The target is an ArsR family transcriptional regulator from an archaeon, shown here as a sequence that may be only one domain of the protein.

Target: MKTLSDEEAEKFIMNILREKGKMKTGDVEKEMEKLGAKCPDESVRFLSMLRMKNKIKGKLSVEDKGWMWWI

Starting binder, a nanobody numbered sequentially along its chain: QVQLQESGGGLVQAGGSLRLSCAASGRTSGLHIMGWFRQAPGKEREFVAAVNLSSGSTYYADSVKGRFTISRDNAKNTVFLQMNSLKPEDTAVYYCAGVVISKGSGGHQINMYWGKGTQVTVSS

Every structure and every binding outcome described here is computed; none has been measured.

## H108M

The first mutant carries a single edit, H108M, in CDR3 of the binder. H108 hydrogen-bonds to the target's E42 and packs against V44, while its backbone hydrogen-bonds to W67. The model suggests that H108M leaves affinity for the target lower than before, so the starting design remains the running best. No reliable pose emerges for M108, and its contacts cannot be read. A likely reason is that methionine's side chain cannot replace the hydrogen bond to E42.

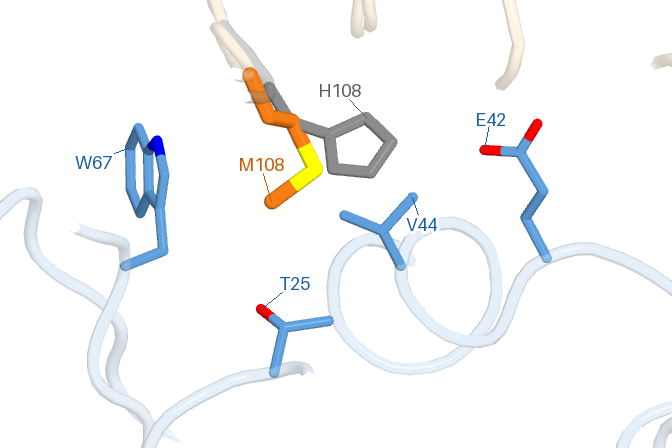
Close-up of H108M, with the old side chain in gray, the new one in orange and the target's T25, E42, V44 and W67 in blue. Dashes in these pictures mark polar contacts in a single prediction; the discussion ignores those that don't recur across predictions.

## Y59F with I101V

This mutant pairs Y59F in CDR2 with I101V in CDR3. Y59 hydrogen-bonds to the target's E10 and packs against E10, M49 and K53; I101 packs against R45. With both edits in place, predicted binding falls, and neither is kept. The model is not sure enough of the new pose to show what F59 and V101 touch. Phenylalanine lacks the hydroxyl that tyrosine offers to E10, which may account for part of the loss, although the two edits are not separated here.

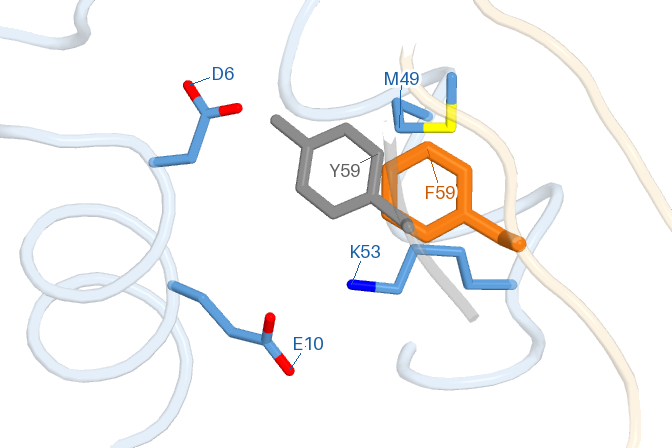
Close-up of Y59F beside the target's D6, E10, M49 and K53.

## G35R, S55E and Y59L

Three edits arrive together: G35R in CDR1, and S55E and Y59L in CDR2. G35 makes only slight contact with the target's M52, S55 hydrogen-bonds to D6, and Y59 holds the E10, M49 and K53 contacts already described. Consider this trio, which is predicted to worsen binding; the running best stands. The pose is again too uncertain to assign contacts. One plausible cause is that E55 would bring a negative charge towards the target's own acidic D6, but the share of each edit is unknown.

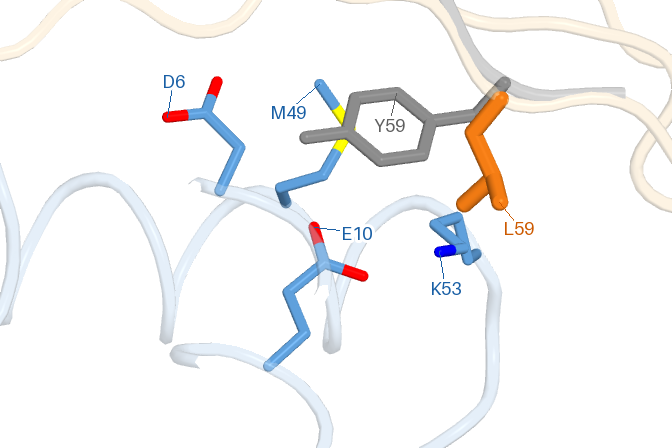
Close-up of Y59L, laid onto the earlier design's pose, with the target's D6, E10, M49 and K53.

## I101Y

I101Y is tried alone. I101, in CDR3, packs against the target's R45. The model suggests that the edit leaves affinity lower than before, and isoleucine stays. Y101 has no dependable placement, so the new contacts are unknown. The larger aromatic side chain may be too bulky for the space that isoleucine occupies.

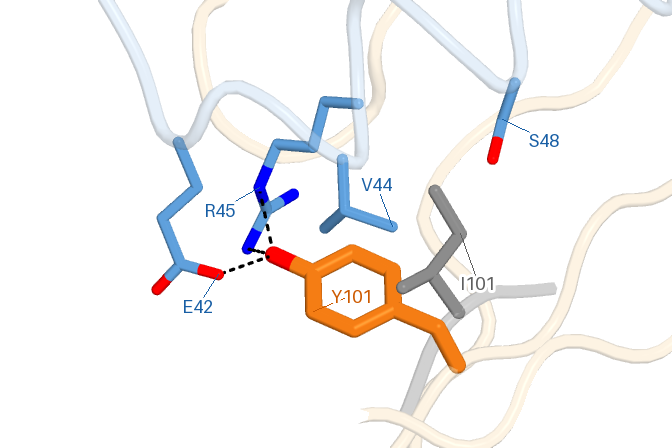
Close-up of I101Y near the target's E42, V44, R45 and S48.

## S54Y, A97V and V99F

This mutant combines S54Y in CDR2 with A97V and V99F in CDR3. S54 hydrogen-bonds to the target's R45; A97 brushes M52, and V99 lies lightly against S48 and M52. With the three edits in place, predicted binding falls, and the running best is unchanged. The model commits to no clear arrangement of the new side chains. All three are larger than the ones they replace, so crowding is a reasonable inference, though not one that identifies a single culprit.

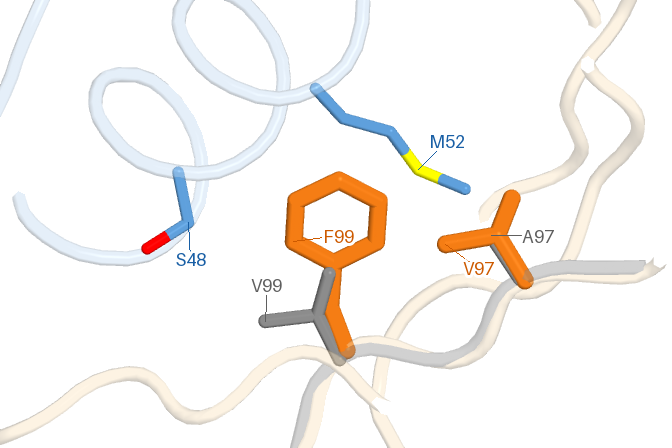
Close-up of V99F and A97V, laid onto the earlier design's pose, with the target's S48 and M52.

## A97V

Here A97V is isolated from the previous trio. A97 makes only marginal contact with the target's M52. Consider A97V, which on its own is predicted to worsen binding; alanine is retained. V97 has no trustworthy pose. Even this modest gain in size may be poorly tolerated, and the edit could therefore explain some of the previous mutant's decline.

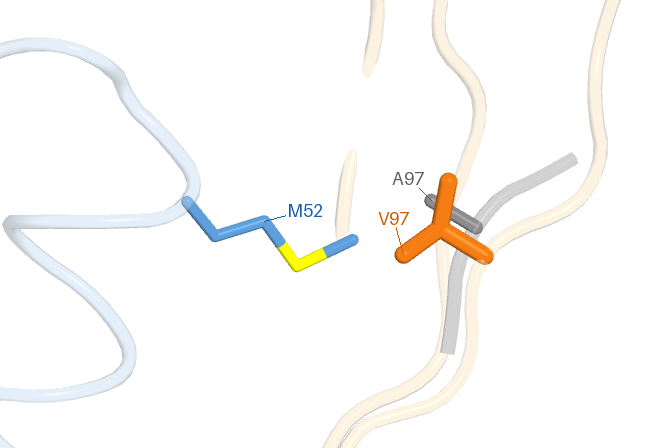
Close-up of A97V beside the target's M52.

## Y59F with I110F

Y59F returns, now with I110F in CDR3. Y59 engages the target's E10, M49 and K53 as before, while I110 packs against V44, W67 and W69, a hydrophobic patch. The model suggests that the pair leaves affinity lower than before, so both positions keep their original residues. The contacts of F59 and F110 cannot be established from the prediction. Loss of the tyrosine hydroxyl is again a plausible contributor, but the effect of I110F cannot be separated from it.

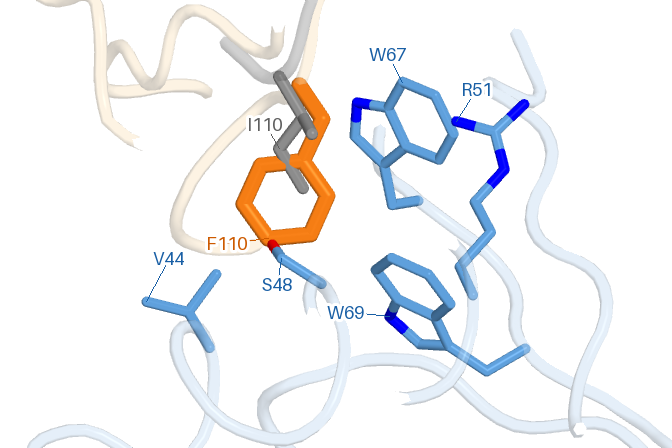
Close-up of I110F with the target's V44, S48, R51, W67 and W69.

## N52D with S54V

Two CDR2 edits come together. N52 makes slight contact with the target's D6 and M49, and S54 hydrogen-bonds to R45. With N52D and S54V in place, predicted binding rises by a large margin, and both edits are carried forward in a new running best. D52 forms a salt bridge with R45 and packs against it, although it also sits near the like-charged D6. V54 packs against R45 in place of the former hydrogen bond, and the binder's H32 loses its own hydrogen bond to R45. The new pairing of opposite charges is the likeliest source of the gain, but the trial does not isolate N52D from S54V.

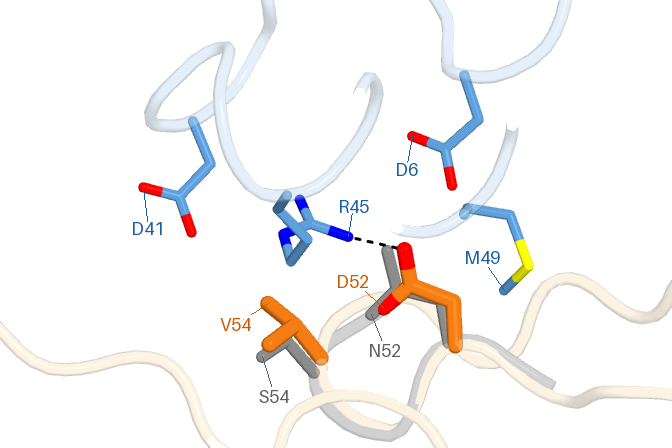
Close-up of N52D and S54V with the target's D6, D41, R45 and M49.

## S57R with I101L

This mutant joins S57R in CDR2 to I101L in CDR3. S57 hydrogen-bonds to the target's D6 and packs against it; I101 packs against R45. Consider this pair, which is predicted to worsen binding greatly; neither edit is kept. R57 does gain a salt bridge with D6, and L101 reaches V44 as well as R45. Meanwhile, the binder's S55 loses its hydrogen bond to D6, and Y59 no longer packs against E10. The bulk of arginine may disturb these neighbors, at a cost that its new charge pairing does not repay.

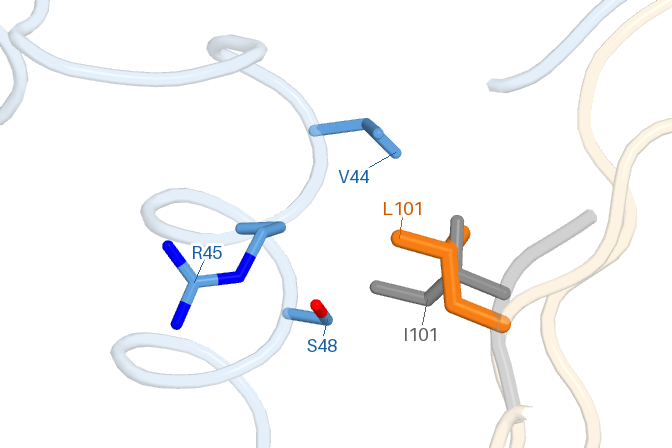
Close-up of I101L near the target's V44, R45 and S48.

## I33E with A97F

I33E in CDR1 is combined with A97F in CDR3. I33 packs against the target's S48, M49 and M52, while A97 only grazes M52. The model suggests that these edits leave affinity far lower than before, and the running best holds. Neither E33 nor F97 can be placed with confidence. A charged glutamate is a poor substitute for isoleucine beside two methionines, which probably contributes, though A97F may do so too.

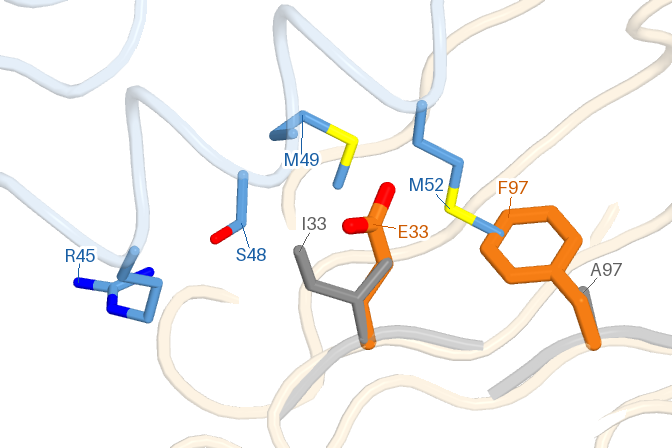
Close-up of I33E and A97F, laid onto the earlier design's pose, with the target's R45, S48, M49 and M52.

## S55N with Y59R

Both edits lie in CDR2. S55 hydrogen-bonds to the target's D6; Y59 hydrogen-bonds to E10 and packs against E10, M49 and K53. With S55N and Y59R in place, predicted binding falls steeply, and both are dropped. This time the contacts are visible. N55 keeps the hydrogen bond to D6, while R59 forms a salt bridge with E10 and still packs against M49 and K53. It also places a positive charge close to that of K53, and this repulsion may offset the salt bridge.

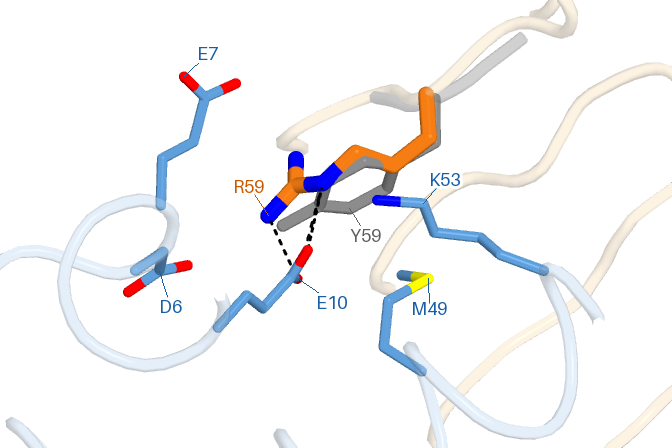
Close-up of Y59R with the target's D6, E7, E10, M49 and K53.

## M112Q

M112Q is a single edit in CDR3, where M112 packs against the target's M52. Consider M112Q, which is predicted to worsen binding; methionine remains for now. Q112 keeps only a faint contact with M52. Its polar amide probably suits that hydrophobic partner less well than methionine does.

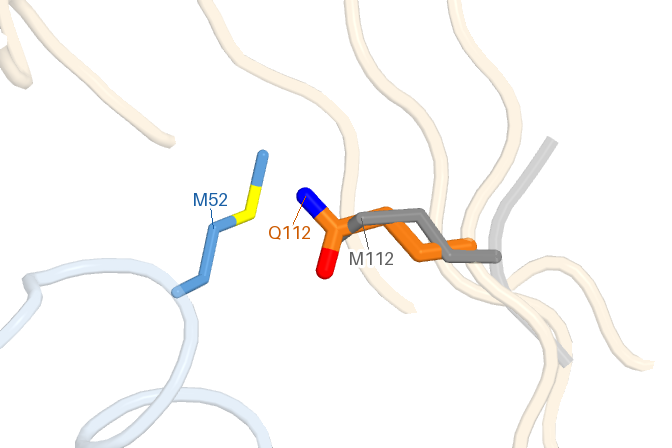
Close-up of M112Q beside the target's M52.

## Y59K, H108V and I110S

This mutant changes three contact residues: Y59K in CDR2, and H108V and I110S in CDR3. Y59 engages the target's E10, M49 and K53; H108 bonds to E42 and W67 and packs against V44; I110 packs against V44, W67 and W69. The model suggests that the combination leaves affinity far lower than before, and nothing is carried forward. No settled pose is available for the replacements. Small, polar S110 would give the hydrophobic patch little to pack against, but the other two edits may matter as much.

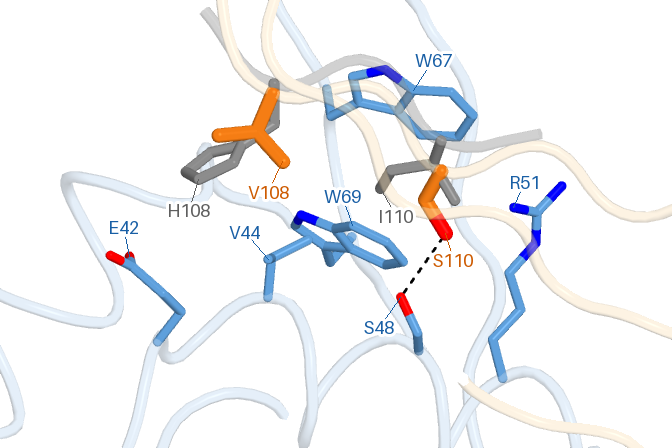
Close-up of I110S and H108V with the target's E42, V44, S48, R51, W67 and W69.

## S29D, H108Y and M112R

S29D lies in CDR1, and H108Y and M112R in CDR3. S29 has no steady contact with the target, H108 holds E42, V44 and W67, and M112 packs against M52. With the three edits in place, predicted binding rises, and all three join the running best. Y108 preserves every contact of H108: the hydrogen bond to E42, the packing against V44 and the backbone hydrogen bond to W67. D29 still touches nothing steadily, and R112 gives up the M52 packing to sit near the like-charged R51. The contacts therefore do not explain the improvement, and no single edit can claim it.

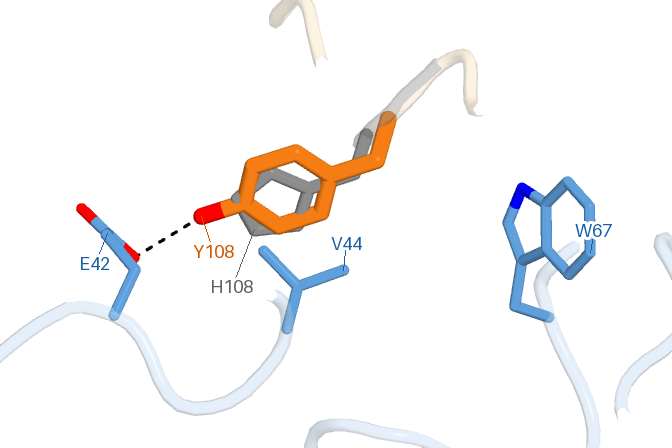
Close-up of H108Y with the target's E42, V44 and W67.

## Y59Q with Y108I

Y59Q in CDR2 is paired with Y108I in CDR3. Y59 keeps its contacts with the target's E10, M49 and K53, and Y108 those with E42, V44 and W67. Consider this pair, which is predicted to worsen binding greatly; both tyrosines stay. Q59 hydrogen-bonds to E10 and K53 and packs against M49 and K53, but no longer against E10. I108 retains the V44 packing and the backbone bond to W67, yet its hydrocarbon side chain cannot hydrogen-bond to E42. That missing bond is a likely part of the loss.

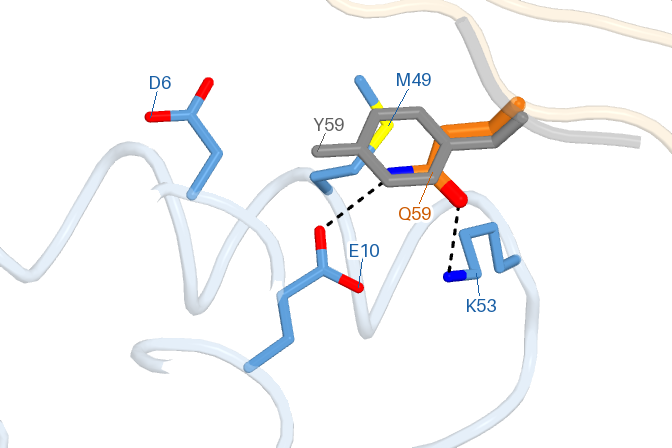
Close-up of Y59Q with the target's D6, E10, M49 and K53.

## G35L, D52I and I110L

The next mutant joins G35L in CDR1, D52I in CDR2 and I110L in CDR3. G35 barely meets the target's M52; D52 has its salt bridge with R45, despite lying near D6; I110 packs against V44, W67 and W69. The model suggests that the trio leaves affinity far lower than before, so the running best is untouched. The new contacts cannot be resolved. Isoleucine at position 52 carries no charge to pair with R45, a probable contributor among three unseparated edits.

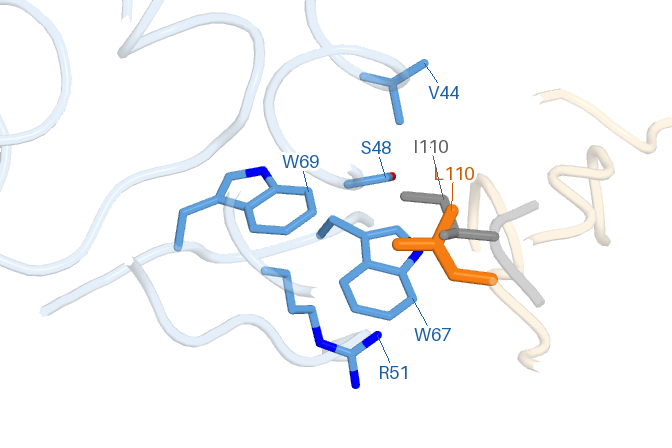
Close-up of I110L with the target's V44, S48, R51, W67 and W69.

## S55F with Y59Q

Y59Q appears again, this time beside S55F, also in CDR2. S55 hydrogen-bonds to the target's D6, and Y59 holds E10, M49 and K53. With both edits in place, predicted binding falls sharply, and neither is retained. The pose of F55 and Q59 remains unclear. Phenylalanine cannot make the side-chain hydrogen bond that serine offers D6, which may explain part of the result.

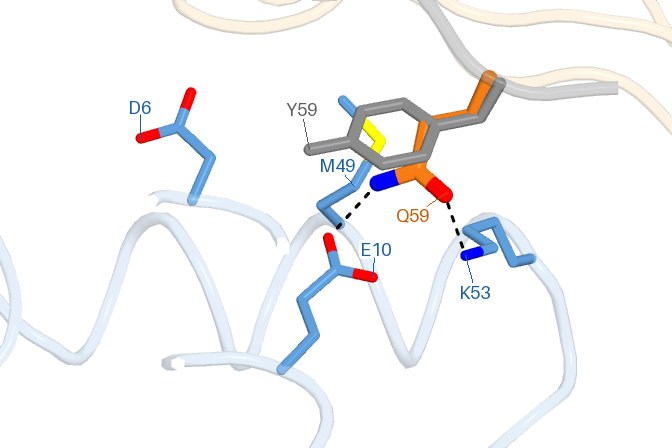
Close-up of Y59Q, here paired with S55F, near the target's D6, E10, M49 and K53.

## G35F

G35F is tested alone in CDR1, where G35 only skims the target's M52. Consider G35F, which is predicted to worsen binding greatly; glycine is kept. F35 packs against M49 and M52, and the binder's V99 and R112 also gain packing against M52. In exchange, I33 loses its packing against S48 and M52, and the hydrogen bond of Y59 moves from E10 to D6. The large ring seems to win contacts of its own by disturbing those of its neighbors.

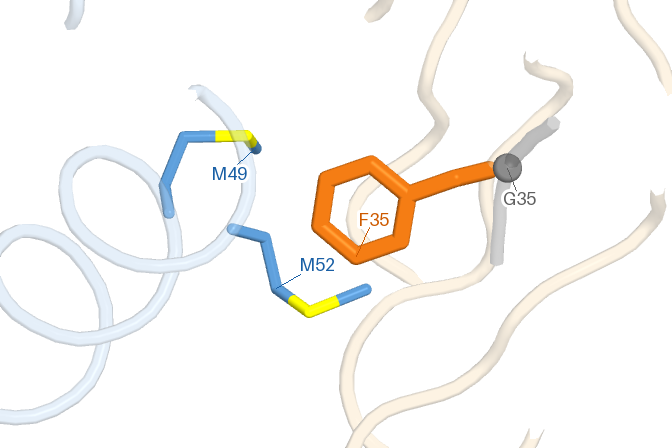
Close-up of G35F with the target's M49 and M52.

## H32K

The last edit, H32K, stands alone in CDR1. H32 packs against the target's R45. The model suggests that H32K leaves affinity higher than before, and K32 is carried forward. K32 still packs against R45, and the binder's Y108 now packs against E42 as well. Since lysine and R45 are both positively charged, the direct contact does not readily account for the gain.

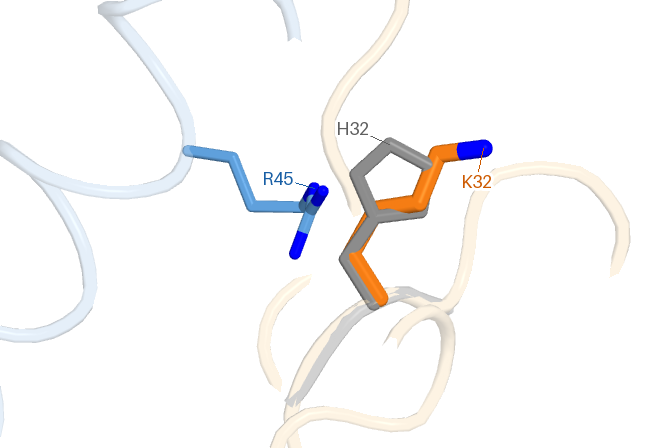
Close-up of H32K beside the target's R45.

## The final design

The overall best is the running best after H32K. It carries S29D, H32K, N52D, S54V, H108Y and M112R, and its predicted binding is far stronger than that of the starting design.

Final binder: QVQLQESGGGLVQAGGSLRLSCAASGRTDGLKIMGWFRQAPGKEREFVAAVDLVSGSTYYADSVKGRFTISRDNAKNTVFLQMNSLKPEDTAVYYCAGVVISKGSGGYQINRYWGKGTQVTVSS

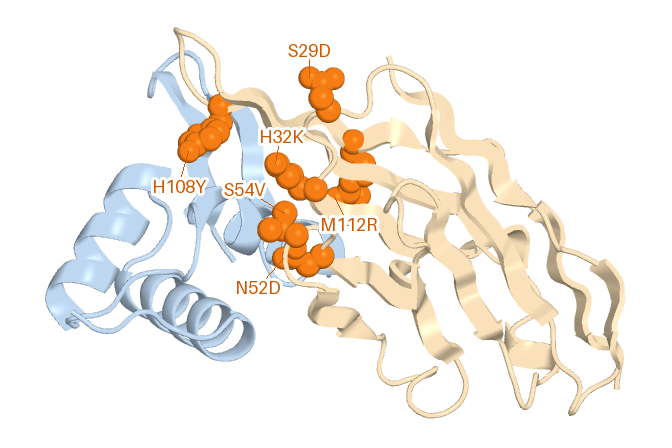
The whole final complex, with the target in pale blue, the binder in pale orange and the side chains that differ from the start as orange spheres.

## What this target wants from a binder

The predictions favor a binder that matches the mixed character of this surface. Near the target's R45, they favor an acid at position 52, supported by compact, hydrophobic V54 and I101; the benefit of N52D and S54V is known only for the pair. K32 is also favored there, for reasons the contacts leave open.

Near D6, small hydroxyl-bearing S55 and S57 are the safer choices. Every replacement tried at either position accompanies a predicted loss, always with another edit present. Position 59 favors tyrosine, which combines an aromatic ring with a hydroxyl for E10, M49 and K53. Phenylalanine, leucine, arginine, lysine and glutamine all fare worse, though never as single edits.

In CDR3, position 108 favors a side chain that can both hydrogen-bond to E42 and pack against V44. Tyrosine does so in the final design, while methionine alone is predicted to weaken binding. I110 suits the patch of V44, W67 and W69, and I33 suits M49 and M52, but their replacements were tested only in company. Position 112 is less settled: glutamine alone is unfavorable, whereas arginine belongs to a successful trio.

The clearest warning concerns bulk. G35F and A97V each weaken predicted binding on their own, so these positions are best left small. It is also wise to avoid placing a charge among the methionines, and to distrust a new salt bridge or added packing if neighboring contacts are lost to obtain it.